# Mutations at the interface between a nanobody and a YlbF family regulator

The starting design was a nanobody modelled against a largely helical surface of a YlbF family regulator from Clostridia. All structures and binding outcomes described here were computed predictions, not measurements.

Target sequence: MNYDALRALEQSLRDSREVLEYKRLKELVEENETTRALIKEHKRLQMLVQMSSMAGQRVPEEEMQRFQQISSLLYAGTDTSRYLVAEMRLQQVMADIYNAINQASGLSLELPGLS

Starting nanobody: QVQLQESGGGLVQAGGSLRLSCAASGNTFFINNNGWYRQAPGKEREFVAGIYLVLTSYADSVKGRFTISRDNAKNTVYLQMNSLKPEDTAVYYCAAKDMATLKTYWGQGTQVTVSS

Predicted starting complex, target first:
Amino acid sequence: MNYDALRALEQSLRDSREVLEYKRLKELVEENETTRALIKEHKRLQMLVQMSSMAGQRVPEEEMQRFQQISSLLYAGTDTSRYLVAEMRLQQVMADIYNAINQASGLSLELPGLS
Amino acid sequence: QVQLQESGGGLVQAGGSLRLSCAASGNTFFINNNGWYRQAPGKEREFVAGIYLVLTSYADSVKGRFTISRDNAKNTVYLQMNSLKPEDTAVYYCAAKDMATLKTYWGQGTQVTVSS
Repeated sequence: MNYDALRALEQSLRDSREVLEYKRLKELVEENETTRALIKEHKRLQMLVQMSSMAGQRVPEEEMQRFQQISSLLYAGTDTSRYLVAEMRLQQVMADIYNAINQASGLSLELPGLS
Repeated sequence: QVQLQESGGGLVQAGGSLRLSCAASGNTFFINNNGWYRQAPGKEREFVAGIYLVLTSYADSVKGRFTISRDNAKNTVYLQMNSLKPEDTAVYYCAAKDMATLKTYWGQGTQVTVSS
């Protein structure tokens, strides 16, 4: 295994616009305690919606309405909307890296529980 | 708005393979939760496979035979269908969820017919 290539990837990621912007925006938006709490709840609800969709299940209407309300608040703010966009962009970059490694190795990961 | 276009459906003999594609266009930045559903005549639409970032999920009836994947550069989601059975005959729909608005987009569907 050539670890020079791994170190090059790590450095590229550390210096990337995606990581630098995400870290900057995270620090900025988390200065406010109320905003930090809203982001935390937004992430919980986002994961609930994502996992339910992947299982072909419906999200309870109460949870969906709450997610929609918090999303509207966060996307209305300049810094909070930029933070959410930066986070999603970084998640996409990480998914690209992981998928490339899996294709090269032939490994794949699935959700736990084979049914 | 987001538009989804399926392709790759058709007629295939049992045991054969098909690869479905779902190309997304429009405001696709928030489209990172994708799925395939199918509907046979007289039956309700059922979940087949889903993908979110690196995570995948499958219905029990297709596990081990079908593989979902995504090419982010092409904004395209794939369903590789191997070891096809007559029971897999259905119209296959791709779906995408916009995680900013929670709106779900659907393609028009592509017919898959597996002959015995």

Numbering is sequential along each chain and follows no antibody scheme. In binder CDR1, Phe29 and Phe30 covered target Tyr75, Val85, Met88 and Arg89. CDR2 lay against target Met54, Ala95 and Leu111, and CDR3 against target Val49, Met64 and Phe67. Each mutant was made from the best nanobody so far, the baseline, and compared with it.

## The three binding loops

The first mutant changed phenylalanine 30 to leucine and leucine 55 to threonine. Phe30 had touched target Tyr75 and Val85, and Leu55 target Met54 and Leu111. The pair was a predicted downgrade to binding. No reliable pose emerged, perhaps because hydrophobic surface was lost.

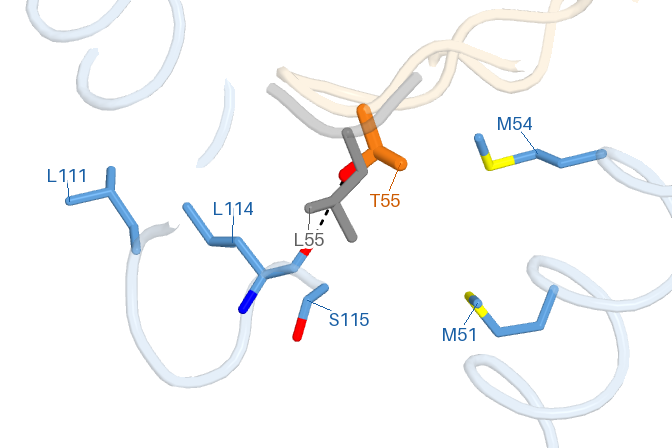
Leucine 55 to threonine near target Met54 and Leu111, with the old side chain gray, the new one orange and target residues blue. These views use one predicted model apiece and draw its polar contacts as dashes; the text counts only contacts that most of the models share.

Lysine 97 to histidine and leucine 102 to phenylalanine altered residues resting on target Val49 and on Met64 and Phe67, respectively. Predicted engagement intensified, and this mutant became the baseline. His97 hydrogen-bonded to target Ser53, while Phe102 additionally reached Val49, Gln50 and Ser53, plausibly filling the space between helices better.

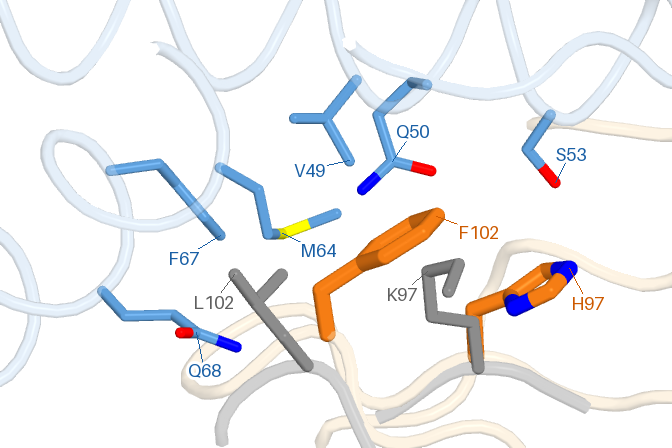
Leucine 102 to phenylalanine and lysine 97 to histidine, with target Val49, Ser53 and Phe67.

Asparagine 33 to leucine replaced a hydrogen-bond partner of target Gln50 and Ser53, while phenylalanine 102 to proline replaced the newly placed ring. According to the prediction, this mutant bound about as well as the baseline, which was retained. Leu33 packed against target Gln50, Ser53 and Met54, and Pro102 against Phe67 and Gln68, possibly offsetting lost hydrogen bonds.

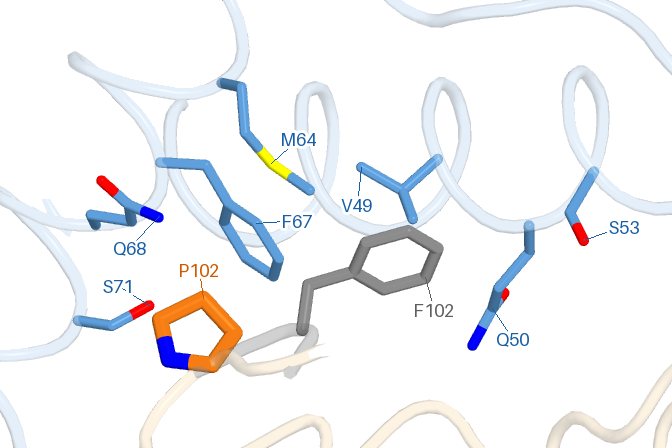
Phenylalanine 102 to proline, with target Met64, Phe67 and Gln68.

Tyrosine 52 to serine accompanied methionine 99 to phenylalanine. Tyr52 had covered target Gln50 and Met54, and Met99 had touched target Met88. This amounted to a large predicted downgrade, with no dependable pose. Either removing one ring or crowding in another could have been responsible.

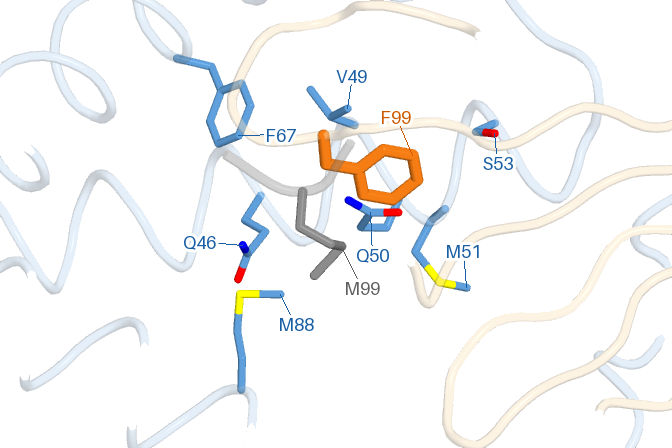
Methionine 99 to phenylalanine, overlaid on the earlier pose, with target Gln50, Phe67 and Met88.

The next mutant combined asparagine 32 to glutamine, glycine 50 to histidine, threonine 101 to valine and phenylalanine 102 to glutamine. On the target, Asn32 had grazed Met88 and Gln92, Gly50 had grazed Met54, the Thr101 backbone had bonded to Gln68, and Phe102 had bridged Val49 and Phe67. Predicted engagement faded sharply. The pose was uncertain, and no single cause could be identified.

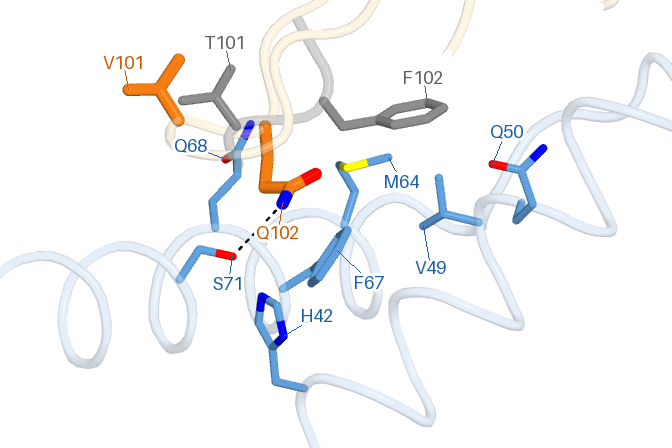
Phenylalanine 102 to glutamine and threonine 101 to valine, with target Phe67 and Gln68.

Phenylalanine 30 to leucine was paired with alanine 59 to valine. Phe30 had contacted target Tyr75, Val85 and Met88, whereas Ala59 only brushed target Ser115. Predicted binding was little different, and the baseline stood. Leu30 touched the same patch lightly and Val59 made no lasting contact, suggesting that the ring was dispensable in this background.

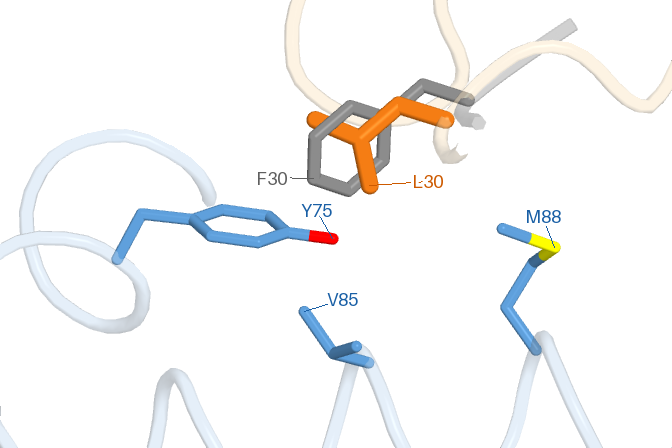
Phenylalanine 30 to leucine, with target Tyr75, Val85 and Met88.

## Around the target helix bearing Gln50 and Met54

Asparagine 33 to lysine and tyrosine 58 to isoleucine replaced residues that had, respectively, bonded to target Gln50 and Ser53 and leaned on target Glu110. The result was a steep predicted downgrade without a trustworthy pose. Burying a lysine charge may have been costly, although that mutation was not isolated.

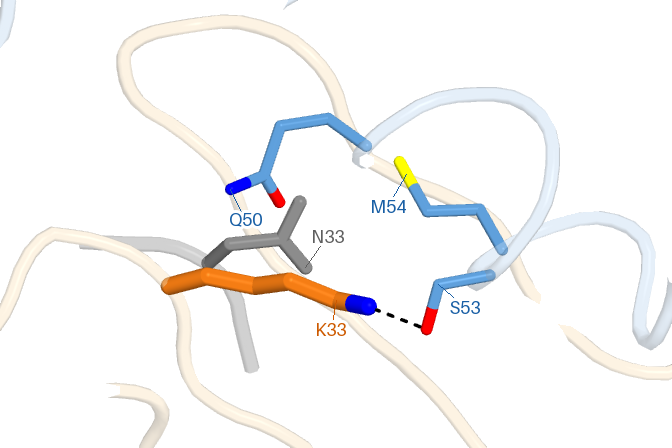
Asparagine 33 to lysine, with target Gln50, Ser53 and Met54.

Leucine 55 to phenylalanine came with histidine 97 to phenylalanine. Leu55 had touched target Met51, Met54 and Leu111, and His97 had bonded to target Ser53. Modelled engagement strengthened, and both mutations were carried forward. Phe55 retained target Met51 and Leu111, while Phe97 met Val49, Gln50 and Met64, a largely nonpolar patch that probably suited a hydrophobic ring.

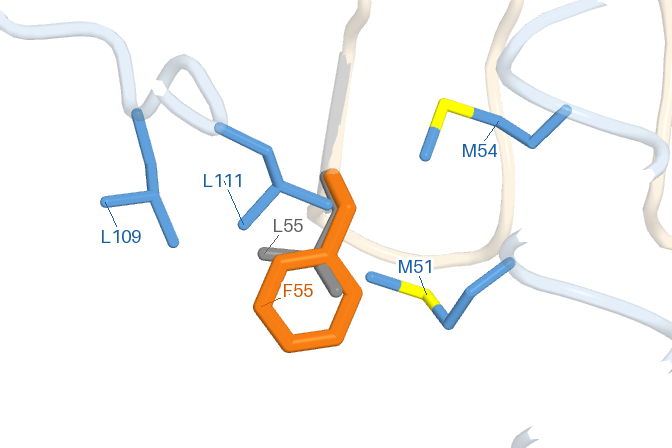
Leucine 55 to phenylalanine, with target Met51, Met54 and Leu111.

Asparagine 33 to leucine was then combined with leucine 53 to tyrosine. Asn33 had bonded to target Gln50 and touched Met54; Leu53 had rested on target Gln91 and Ala95. The mutant was predicted to bind far worse than the baseline. It could not be placed reliably, so contacts offered no explanation.

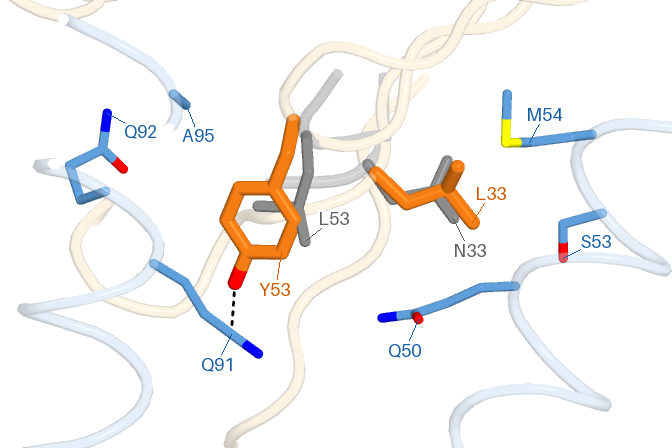
Asparagine 33 to leucine and leucine 53 to tyrosine, with target Gln50, Met54 and Gln91.

Asparagine 33 to leucine and phenylalanine 102 to proline were tested together again, with Asn33 still bonded to target Gln50 and Phe102 now against target Phe67, Gln68 and Ser71. The pair was roughly neutral for predicted binding and was not kept. Leu33 met target Gln50, Ser53 and Met54, and Pro102 retained Phe67 and Gln68, so packing again seemed to compensate for hydrogen bonding.

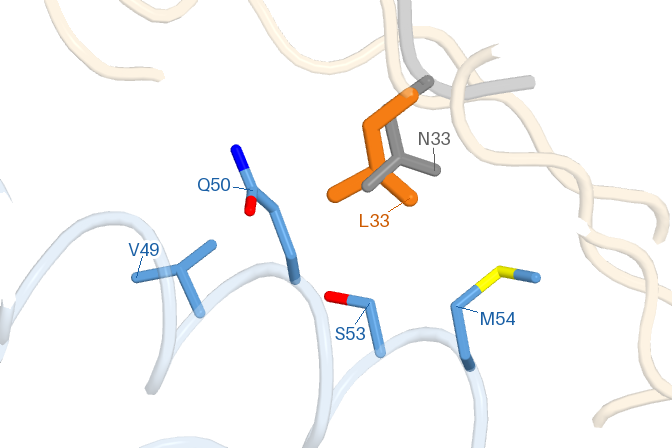
Asparagine 33 to leucine, with target Gln50, Ser53 and Met54.

Valine 54 to proline and phenylalanine 55 to methionine changed neighbours lying on target Ala95 and Tyr98 and on Met51 and Leu111, respectively. Computed engagement weakened. Pro54 kept only target Tyr98, and Met55 met Met51, Met54 and Leu109. Binder Phe30 also lost target Tyr75 and Met88, suggesting that the altered loop shifted the nanobody.

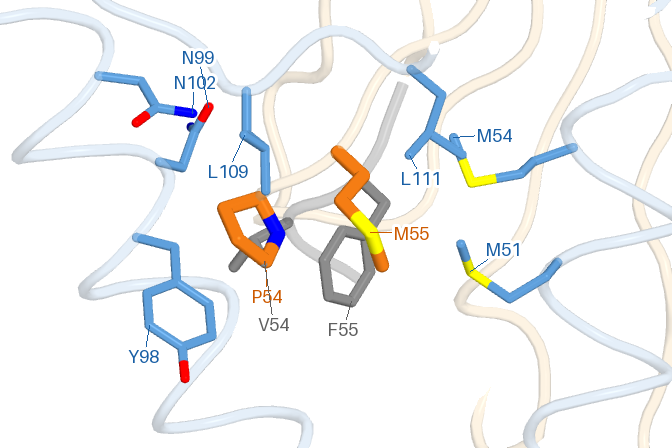
Phenylalanine 55 to methionine and valine 54 to proline, with target Met51, Tyr98 and Leu109.

Another mutant joined asparagine 33 to leucine, leucine 53 to tyrosine, phenylalanine 102 to proline and threonine 104 to tyrosine. The first three positions had contacted the target around Gln50, Gln91 and Phe67, respectively, while Thr104 had no stable partner. The mutant was predicted to bind far better than the baseline and replaced it.

Leu33 packed against target Val49, Ser53 and Met54, and Pro102 against Phe67, Gln68 and Ser71. Tyr53 hydrogen-bonded to target Gln91, and Tyr104 to target Ser53. Only Tyr104 was previously untried, but it was never tested alone. Because subsets of these mutations had been neutral or harmful, the gain probably depended on the combination.

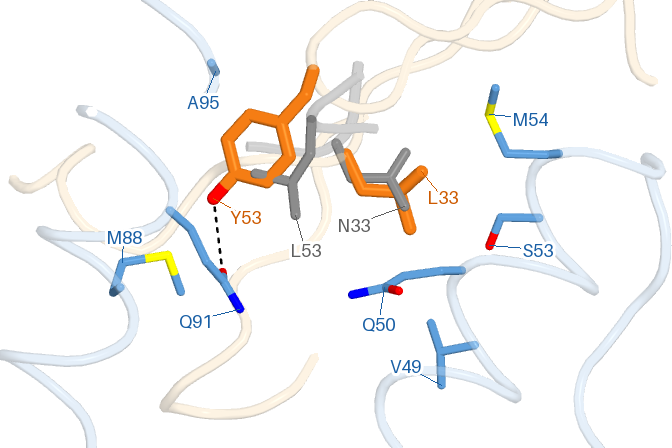
Asparagine 33 to leucine and leucine 53 to tyrosine, with target Val49, Ser53 and Gln91.

## CDR1 and the target patch around Tyr75 and Val85

Phenylalanine 29 to glutamine, phenylalanine 30 to methionine, leucine 33 to phenylalanine and alanine 100 to threonine came next. The original rings had covered target Tyr75, Val85, Met88, Arg89 and Gln92. Leu33 had touched target Val49, Ser53 and Met54, and Ala100 target Ser71 and Tyr75. Together the mutations were a predicted downgrade. Gln29 merely grazed target Met88, Met30 lost Tyr75, Phe33 lost Val49, and Thr100 lacked the backbone bond to Ser71. Any of these losses could have contributed.

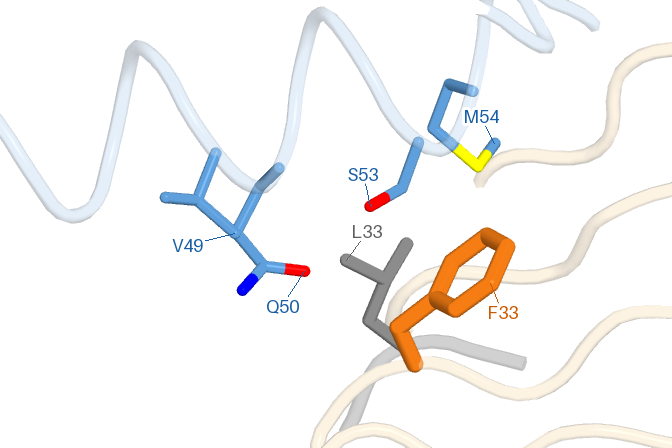
Leucine 33 to phenylalanine, with target Val49, Ser53 and Met54.

Phenylalanine 29 to asparagine and phenylalanine 30 to tyrosine changed the same rings, alongside phenylalanine 55 to serine and proline 102 to leucine. Phe55 had by now only brushed target Met54, and Pro102 had touched target Phe67, Gln68 and Ser71. Predicted engagement fell steeply. Asn29 scarcely reached target Met88 and Arg89, and Leu102 lost target Ser71, while Tyr30 and Ser55 preserved their predecessors' contacts. Lost packing at binder position 29 was a plausible contributor.

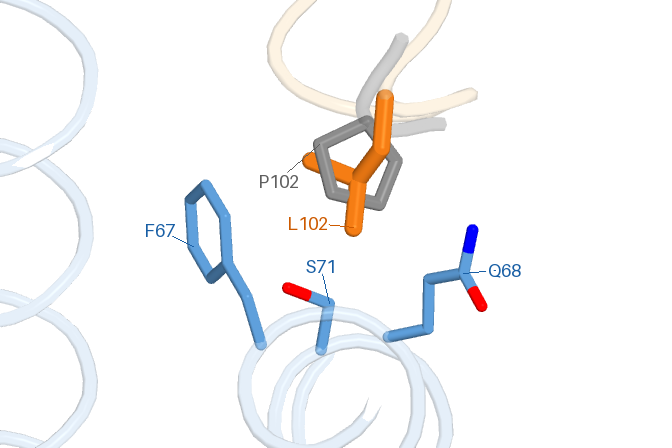
Proline 102 to leucine, with target Phe67, Gln68 and Ser71.

Phenylalanine 30 to methionine and valine 54 to leucine altered contacts with target Tyr75 and Val85 and with Tyr98 and Asn99, respectively. According to the prediction, binding was far worse than the baseline's. Met30 touched only target Met88, whereas Leu54 kept the same partners. Leaving target Tyr75 may have mattered, but the contacts did not fully explain so large a drop.

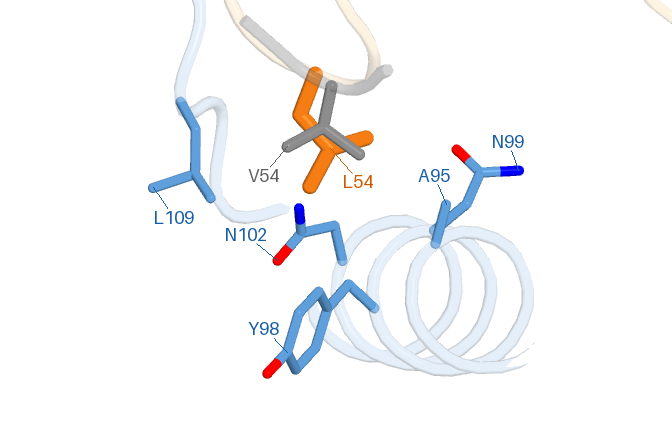
Valine 54 to leucine, with target Ala95, Tyr98 and Asn99.

Phenylalanine 30 to tryptophan and threonine 101 to aspartate changed the ring on target Tyr75 and Val85 and a residue skimming target Gln68. They constituted a predicted downgrade. Trp30 added target Leu84 and Met88, but Asp101 found no stable partner and binder Phe29 lost its backbone bond to target Gln92. The bulkier ring may have displaced its neighbour, or the new charge may have been unfavorable.

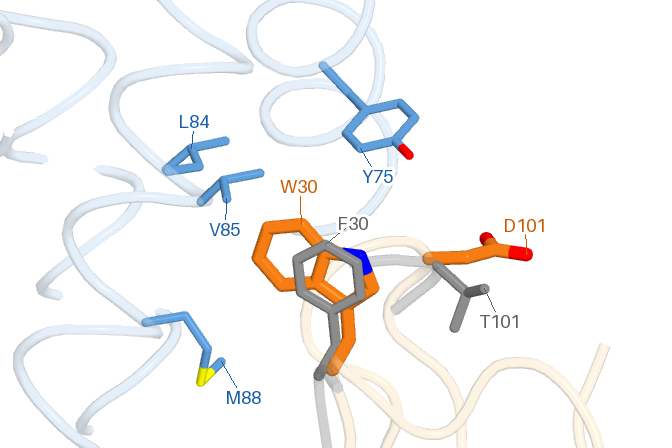
Phenylalanine 30 to tryptophan and threonine 101 to aspartate, with target Tyr75, Leu84, Val85 and Met88.

## The whole interface

The best design differed from the start by carrying Leu33, Tyr53, Phe55, Phe97, Pro102 and Tyr104. It was predicted to bind far better, with a confidently modelled interface.

Final nanobody: QVQLQESGGGLVQAGGSLRLSCAASGNTFFINLNGWYRQAPGKEREFVAGIYYVFTSYADSVKGRFTISRDNAKNTVYLQMNSLKPEDTAVYYCAAFDMATPKYYWGQGTQVTVSS

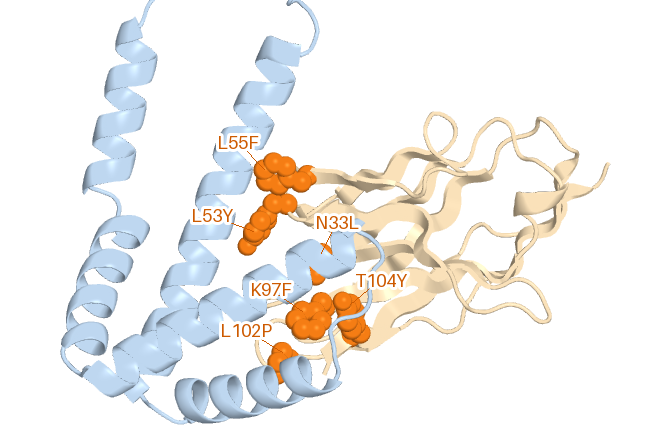
The final complex, with the target pale blue, the binder pale orange and side chains that differ from the start as orange spheres.

The predictions favored hydrophobic packing supported by hydrogen bonds. In the preferred binder, Phe29 and Phe30 covered the target patch around Val85, Leu33 and Phe97 met target Val49, and flexible Met99 reached target Met88. Compact Val54 and Pro102 sat against target Tyr98 and Phe67, respectively. Binder tyrosines 52, 53 and 104 supplied hydrogen bonds to target Gln50, Gln91 and Ser53.

The predictions disfavored mutants with polar residues at binder positions 29 or 55, charges at 33 or 101, methionine or tryptophan at 30, or replacements for Tyr52, Val54 or Met99, although all were tested alongside other mutations. Context mattered greatly: Leu33 with Tyr53 was favored only when Pro102 and Tyr104 accompanied them.